# Interface edits in a minibinder against a Parcubacteria phosphoesterase

A loop phenylalanine, contacted by two binder helices at once, distinguished the site on this phosphoesterase from the Parcubacteria group. An 81-residue minibinder was edited against it in steps, each made on the working design, the best so far. Nothing here was measured: structures and effects on binding were all predicted.

Target sequence (possibly one domain): MKIAIIADTHDNVASLKKAVNLIKKEEIKLIIHCGDIFLPDTLKEGLKSFQGKTYIIFSKADADFSRIPEKSFKSLPRSKVWEEFGEAKLGGKNIAFCHFPEIARDLAKSQKYDLVFYGHTHKPWEEKIGKTRLVNPGNIAGLFYRATFAVYDTKTDKLELKIL

Starting binder: SEEERKRLYLRASRAMERIQSALFDAWERGEITIEEVRELANNAYAELAKKVKGNERYVRLLEKILFDFLDFIEYHEEYRQ

Computed backbone of the complex, before any changes:
Amino acid sequence: MKIAIIADTHDNVASLKKAVNLIKKEEIKLIIHCGDIFLPDTLKEGLKSFQGKTYIIFSKADADFSRIPEKSFKSLPRSKVWEEFGEAKLGGKNIAFCHFPEIARDLAKSQKYDLVFYGHTHKPWEEKIGKTRLVNPGNIAGLFYRATFAVYDTKTDKLELKIL
Amino acid sequence: SEEERKRLYLRASRAMERIQSALFDAWERGEITIEEVRELANNAYAELAKKVKGNERYVRLLEKILFDFLDFIEYHEEYRQ
Repeated sequence: MKIAIIADTHDNVASLKKAVNLIKKEEIKLIIHCGDIFLPDTLKEGLKSFQGKTYIIFSKADADFSRIPEKSFKSLPRSKVWEEFGEAKLGGKNIAFCHFPEIARDLAKSQKYDLVFYGHTHKPWEEKIGKTRLVNPGNIAGLFYRATFAVYDTKTDKLELKIL
Repeated sequence: SEEERKRLYLRASRAMERIQSALFDAWERGEITIEEVRELANNAYAELAKKVKGNERYVRLLEKILFDFLDFIEYHEEYRQ
């Protein structure tokens, strides 16, 4: 199965819509969002044409700081929200996802996962820690570095960077 | 209206992030110090928070954007280019 990995959308609806158009063209049915969602309304607007599942990192600290409850994403159909990190077995791969690189490195060092996806640094990056691929898809916002996201295919084990 | 308040937030947040991008670029070129980046980013927040007319939620969102940038810049400094 193909999975789209996005991060750091920062309320940039236009850029997110561009990414979603590409995701739909590739018939991808799952988006993993590695966090940095400020106003949930902008995420909902950017994703409104996407009919697949969305896995979302929205930290407890972000929710408490902004007074935006996790339930703000419940109106987004087929969504699931994690706070510090999420995990799933997808296409036979053990996958973790989070926002902060420190958490991502700890998850990779555990050797429990085939892949760990993270955000925060806005820079697309890949490294290997033991068996685990540690991957940042870059940022959707187009802030500090060019706007990008990643597509992972569990069948081929191929990871592709998409430039917006 | 709530739609107007949201537009003011989105305008302020975009302006703030454009300033942050310019600060990051200047810092990477060695034109300003990390302390100057922090000071100027704080000043931008202070000015742009006024634009949301005291809306507590949007002021806190702008503050979150500030702290996210300050954490980003601290992380980037630690890795040394």

Binder helix 1 ran from target L39 and D11 to that phenylalanine, F144. Helix 3 crossed target F38 and F65, passed the acidic D36 and D62, and reached H120, T121 and F144.

## E63D

Shortening binder E63 to aspartate had no clear predicted effect. Both side chains at this helix 3 position rested against target F65, although the salt bridge from binder E56 to target R67 disappeared. The starting sequence remained the working design.

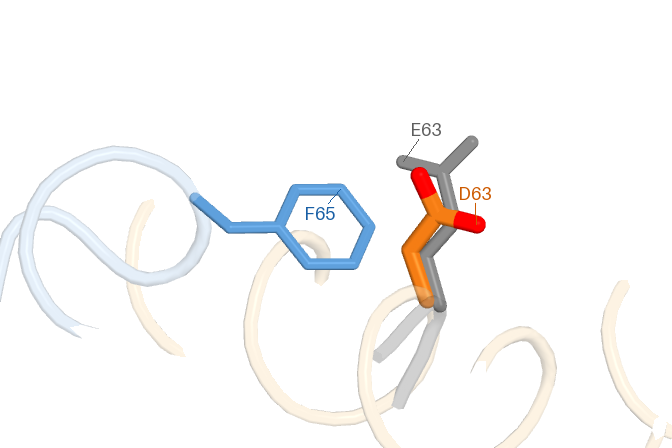
E63D beside target F65, with the old side chain in gray, the new one in orange and the target in blue. Throughout, dashed lines are the polar contacts of just the one model drawn; the text goes by what most predictions agree on, which may be fewer bonds.

## E63V

Valine at the same position was also predicted to be neutral, and was not kept. It still lay against target F65, suggesting that this contact did not need a negative charge.

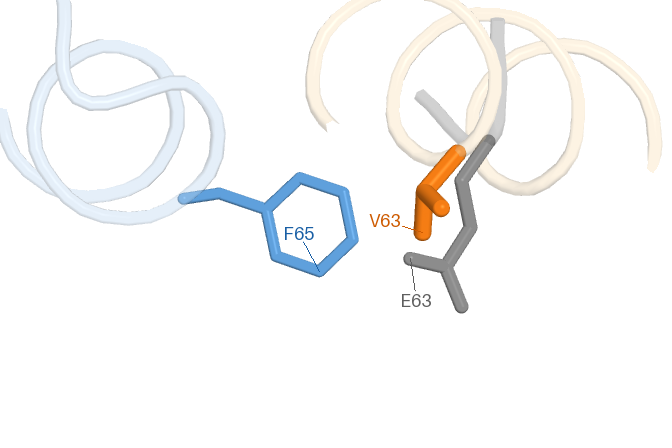
Binder edit E63V next to target F65.

## E56D

E56D, in helix 3, left the prediction about level. The glutamate had formed a salt bridge with target R67, whereas the shorter aspartate made no lasting contact. That ion pair apparently contributed little, and the edit was set aside.

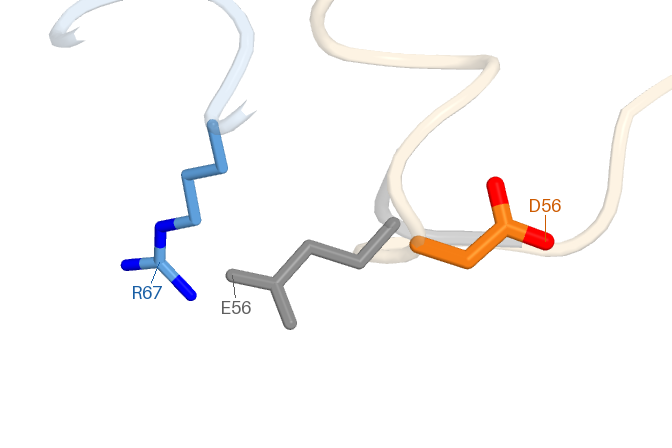
Binder edit E56D with target R67.

## K64Y

K64Y, in helix 3, produced a predicted gain. The lysine had formed salt bridges with target D36 and D62 while lying against F38, D62 and F65. Tyrosine kept that packing, extended it to A61 and hydrogen-bonded to D36. A ring with a polar tip plausibly suited this mixed aromatic and acidic patch better than a flexible charged chain. The edit entered the working design.

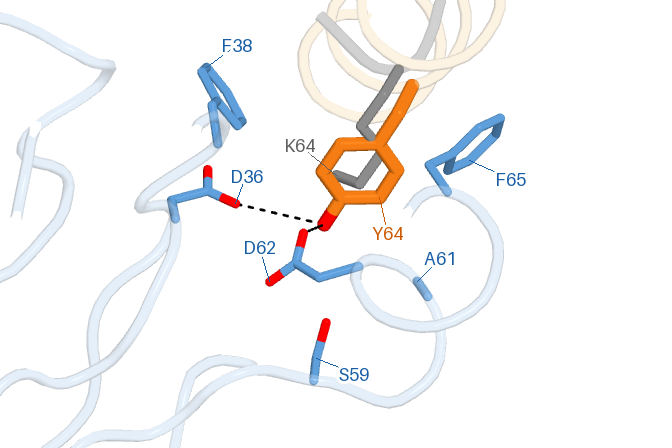
Binder edit K64Y among target D36, F38, A61, D62 and F65.

## R57N

Replacing binder R57 with asparagine brought neither a predicted gain nor a loss. The helix 3 arginine had hydrogen-bonded to the backbone of target F65 and leaned on R67, while asparagine only grazed S66. Those contacts appeared dispensable, and the working design stayed as it was.

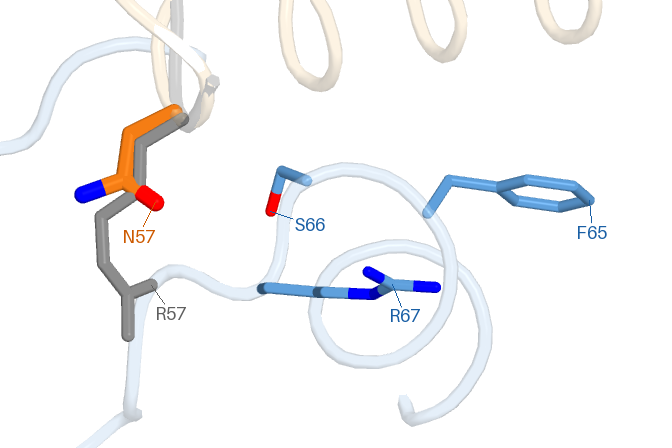
Binder edit R57N near target F65, S66 and R67.

## F24I and D68N

The predicted effect of F24I with D68N was negative, and both were discarded. In helix 1, isoleucine kept the phenylalanine's contact with target F144 but not with Y145, which also lost its packing against binder H76. In helix 3, asparagine replaced a like-charge approach to target D36 with a hydrogen bond, but gave up the aspartate's bond to target H120. Either the uncovered Y145 or the missing H120 bond could have outweighed the relief of repulsion.

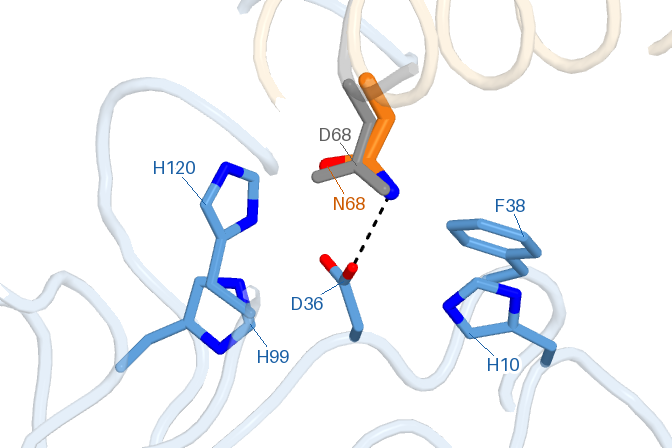
Binder edit D68N with target H10, D36, F38, H99 and H120.

## Y75W

Y75W, in helix 3, made little predicted difference and was not retained. Tryptophan sat against target P101 and T121 just as tyrosine had, so the larger ring found no new partner.

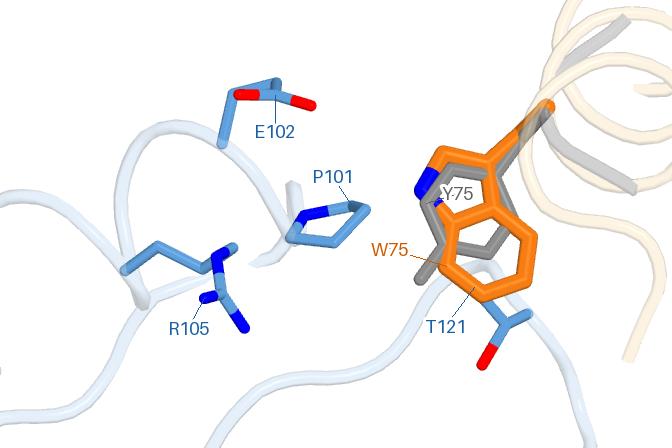
Binder edit Y75W beside target P101, E102, R105 and T121.

## D68E and F72H

Combining D68E and F72H in helix 3 caused a large predicted loss. Glutamate preserved the hydrogen bond to target H120 but brought its charge close to D62 as well as D36. Binder F72 had packed against target T121, H122 and F144; histidine lost H122 and bonded to the H120 backbone. Binder Q20 and S21 also lost their packing on target F144. Added repulsion and poorer hydrophobic packing were both plausible causes, which this step could not separate. Neither edit was kept.

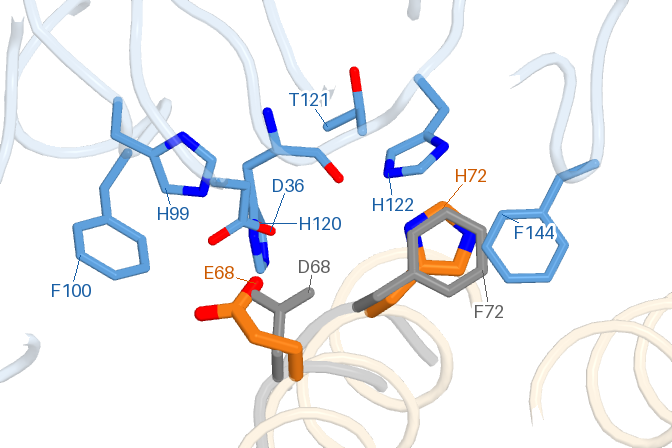
Binder edits F72H and D68E amid target D36, H120, T121, H122 and F144.

## R60W and D68T

R60W together with D68T gave a predicted loss, so the pair was dropped. At helix 3 position 60, the contact shifted from target F65 to R67. Threonine at 68 touched target F38 and removed the repulsion with D36, but the bond to target H120 vanished, as did the one from binder Y64 to D36. Those hydrogen bonds may have mattered, although a cost from the tryptophan could not be excluded.

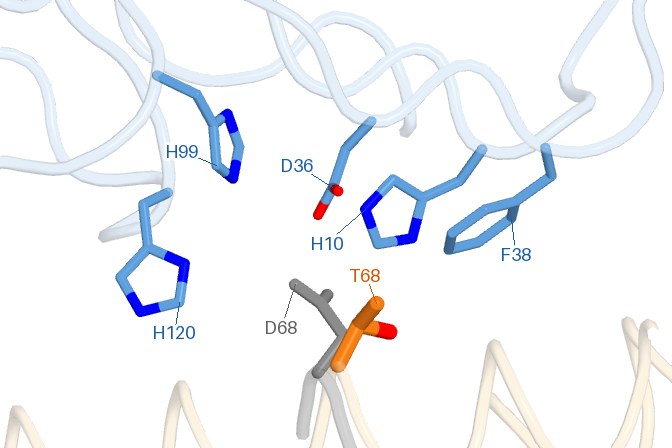
Binder edit D68T with target H10, D36, F38, H99 and H120.

## R14L

The prediction hardly moved with R14L in helix 1. Arginine had only brushed target N12, and leucine had no persistent partner, consistent with a peripheral position. The working design kept R14.

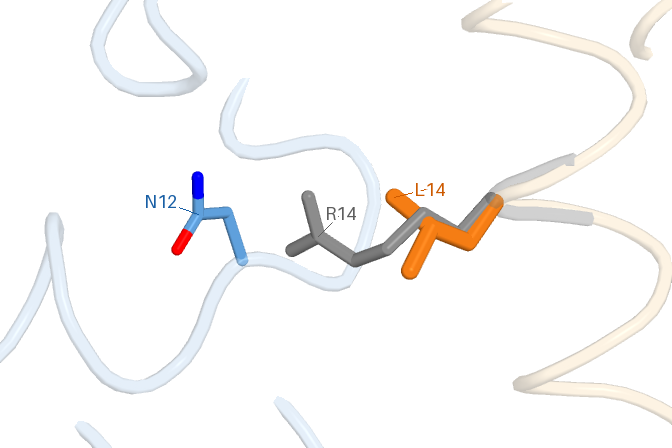
Binder edit R14L near target N12.

## F24E and Y64W

F24E paired with Y64W had a negative predicted effect. Like isoleucine earlier, glutamate at 24 contacted target F144 but missed Y145. Tryptophan at 64 still packed against target F38, D62 and F65, but lost A61 and hydrogen-bonded to D62 instead of D36. Either change could have been responsible, and neither was carried forward.

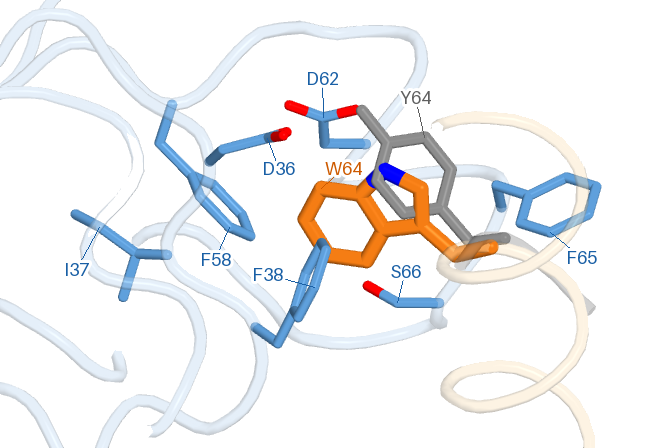
Binder edit Y64W among target D36, F38, D62 and F65.

## H76Q

H76Q, late in helix 3, was predicted to be roughly neutral. Histidine had rested on target Y145, whereas glutamine only skimmed T121 and Y145, suggesting that this packing was not essential. The histidine stayed.

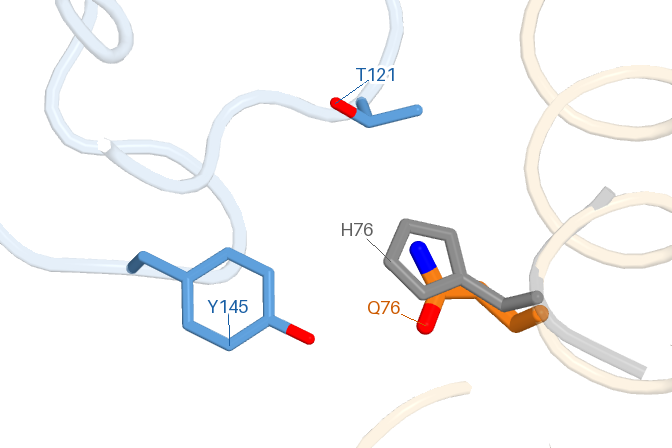
Binder edit H76Q beside target T121 and Y145.

## R60G and F72M

For R60G with F72M, the predicted effect was positive. Glycine removed the side chain that had lain on target F65, leaving only glancing contact with F65 and S66. Nearby, binder R57 and L61 gained packing on target I68, and binder E63 on F65. Methionine kept the phenylalanine's contacts with target T121 and F144 and exchanged H122 for H120, where it also formed a backbone hydrogen bond. A flexible hydrophobic chain may have fitted better, or removing the arginine may have let helix 3 settle. Neither edit was tested alone, and both joined the working design.

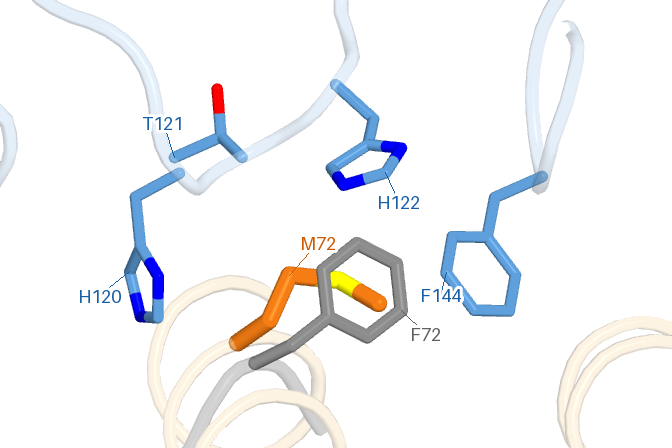
Binder edit F72M with target H120, T121, H122 and F144.

## S21D

S21D, in helix 1, yielded no appreciable predicted change and was not adopted. Serine had made only marginal contact with target F144, while aspartate packed against L143 and hydrogen-bonded to the F144 backbone. The cost of partly burying a charge may have offset these additions.

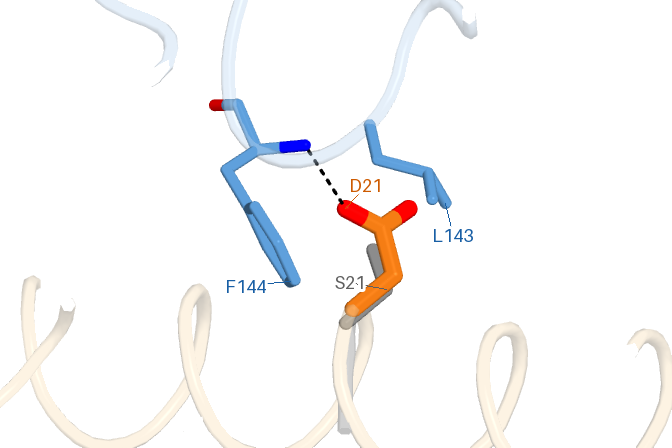
Binder edit S21D next to target L143 and F144.

## D25H

With D25H in helix 1, the predicted result matched the working design closely. Aspartate had lacked a stable partner, whereas histidine lay against target F144, as binder S21 now did too. The contacts did not explain the lack of benefit, and the edit was left out.

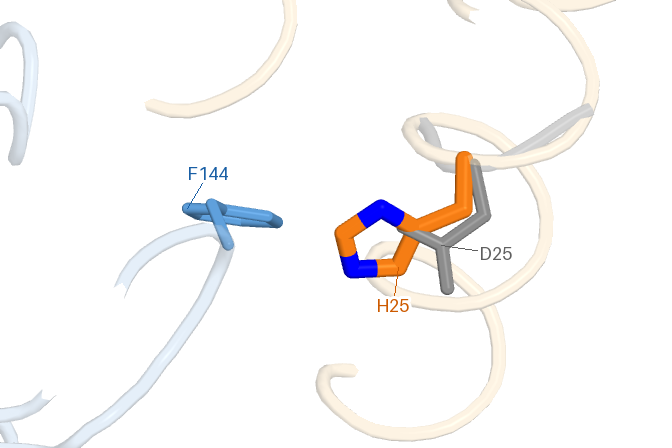
Binder edit D25H beside target F144.

## The design with R60G, K64Y and F72M

The best design carried R60G, K64Y and F72M. It showed a predicted gain over the start, and its interface was modelled with confidence.

Final binder: SEEERKRLYLRASRAMERIQSALFDAWERGEITIEEVRELANNAYAELAKKVKGNERYVGLLEYILFDFLDMIEYHEEYRQ

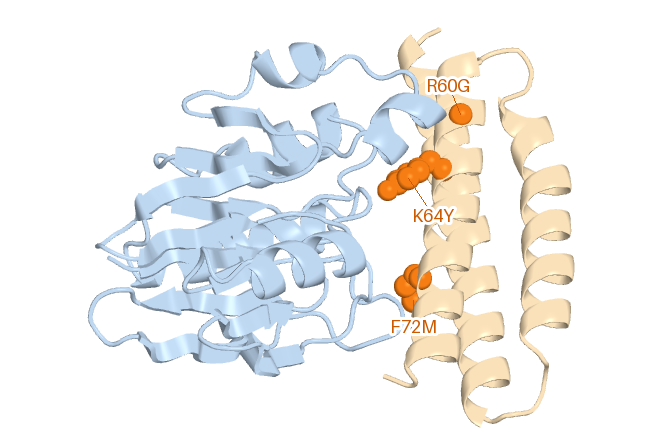
The final complex, with the target in pale blue, the binder in pale orange and side chains that differ from the start as orange spheres.

The predictions favored an aromatic side chain with a hydrogen-bonding tip at binder position 64, where tyrosine met target F38, F65 and D36 and gave the only gain traceable to a single edit. They also favored flexible, hydrophobic methionine at 72, against target H120, T121 and F144, in combination with glycine at 60. Binder L61, I65, F67 and F69 covered the target's phenylalanines, and K6, Y9, E17 and D71 supplied polar contacts, but none of these was varied.

The predictions further favored keeping binder F24, whose ring spanned target F144 and Y145, and binder D68, which bonded to target H120 despite acidic neighbours. Every replacement of either accompanied a predicted loss, though always alongside another edit. The combination most clearly to avoid was a longer acid at 68 with a polar ring at 72. The substitutions tried at binder positions 14, 21, 25, 56, 57, 63, 75 and 76 changed predicted binding little, even when they added contacts.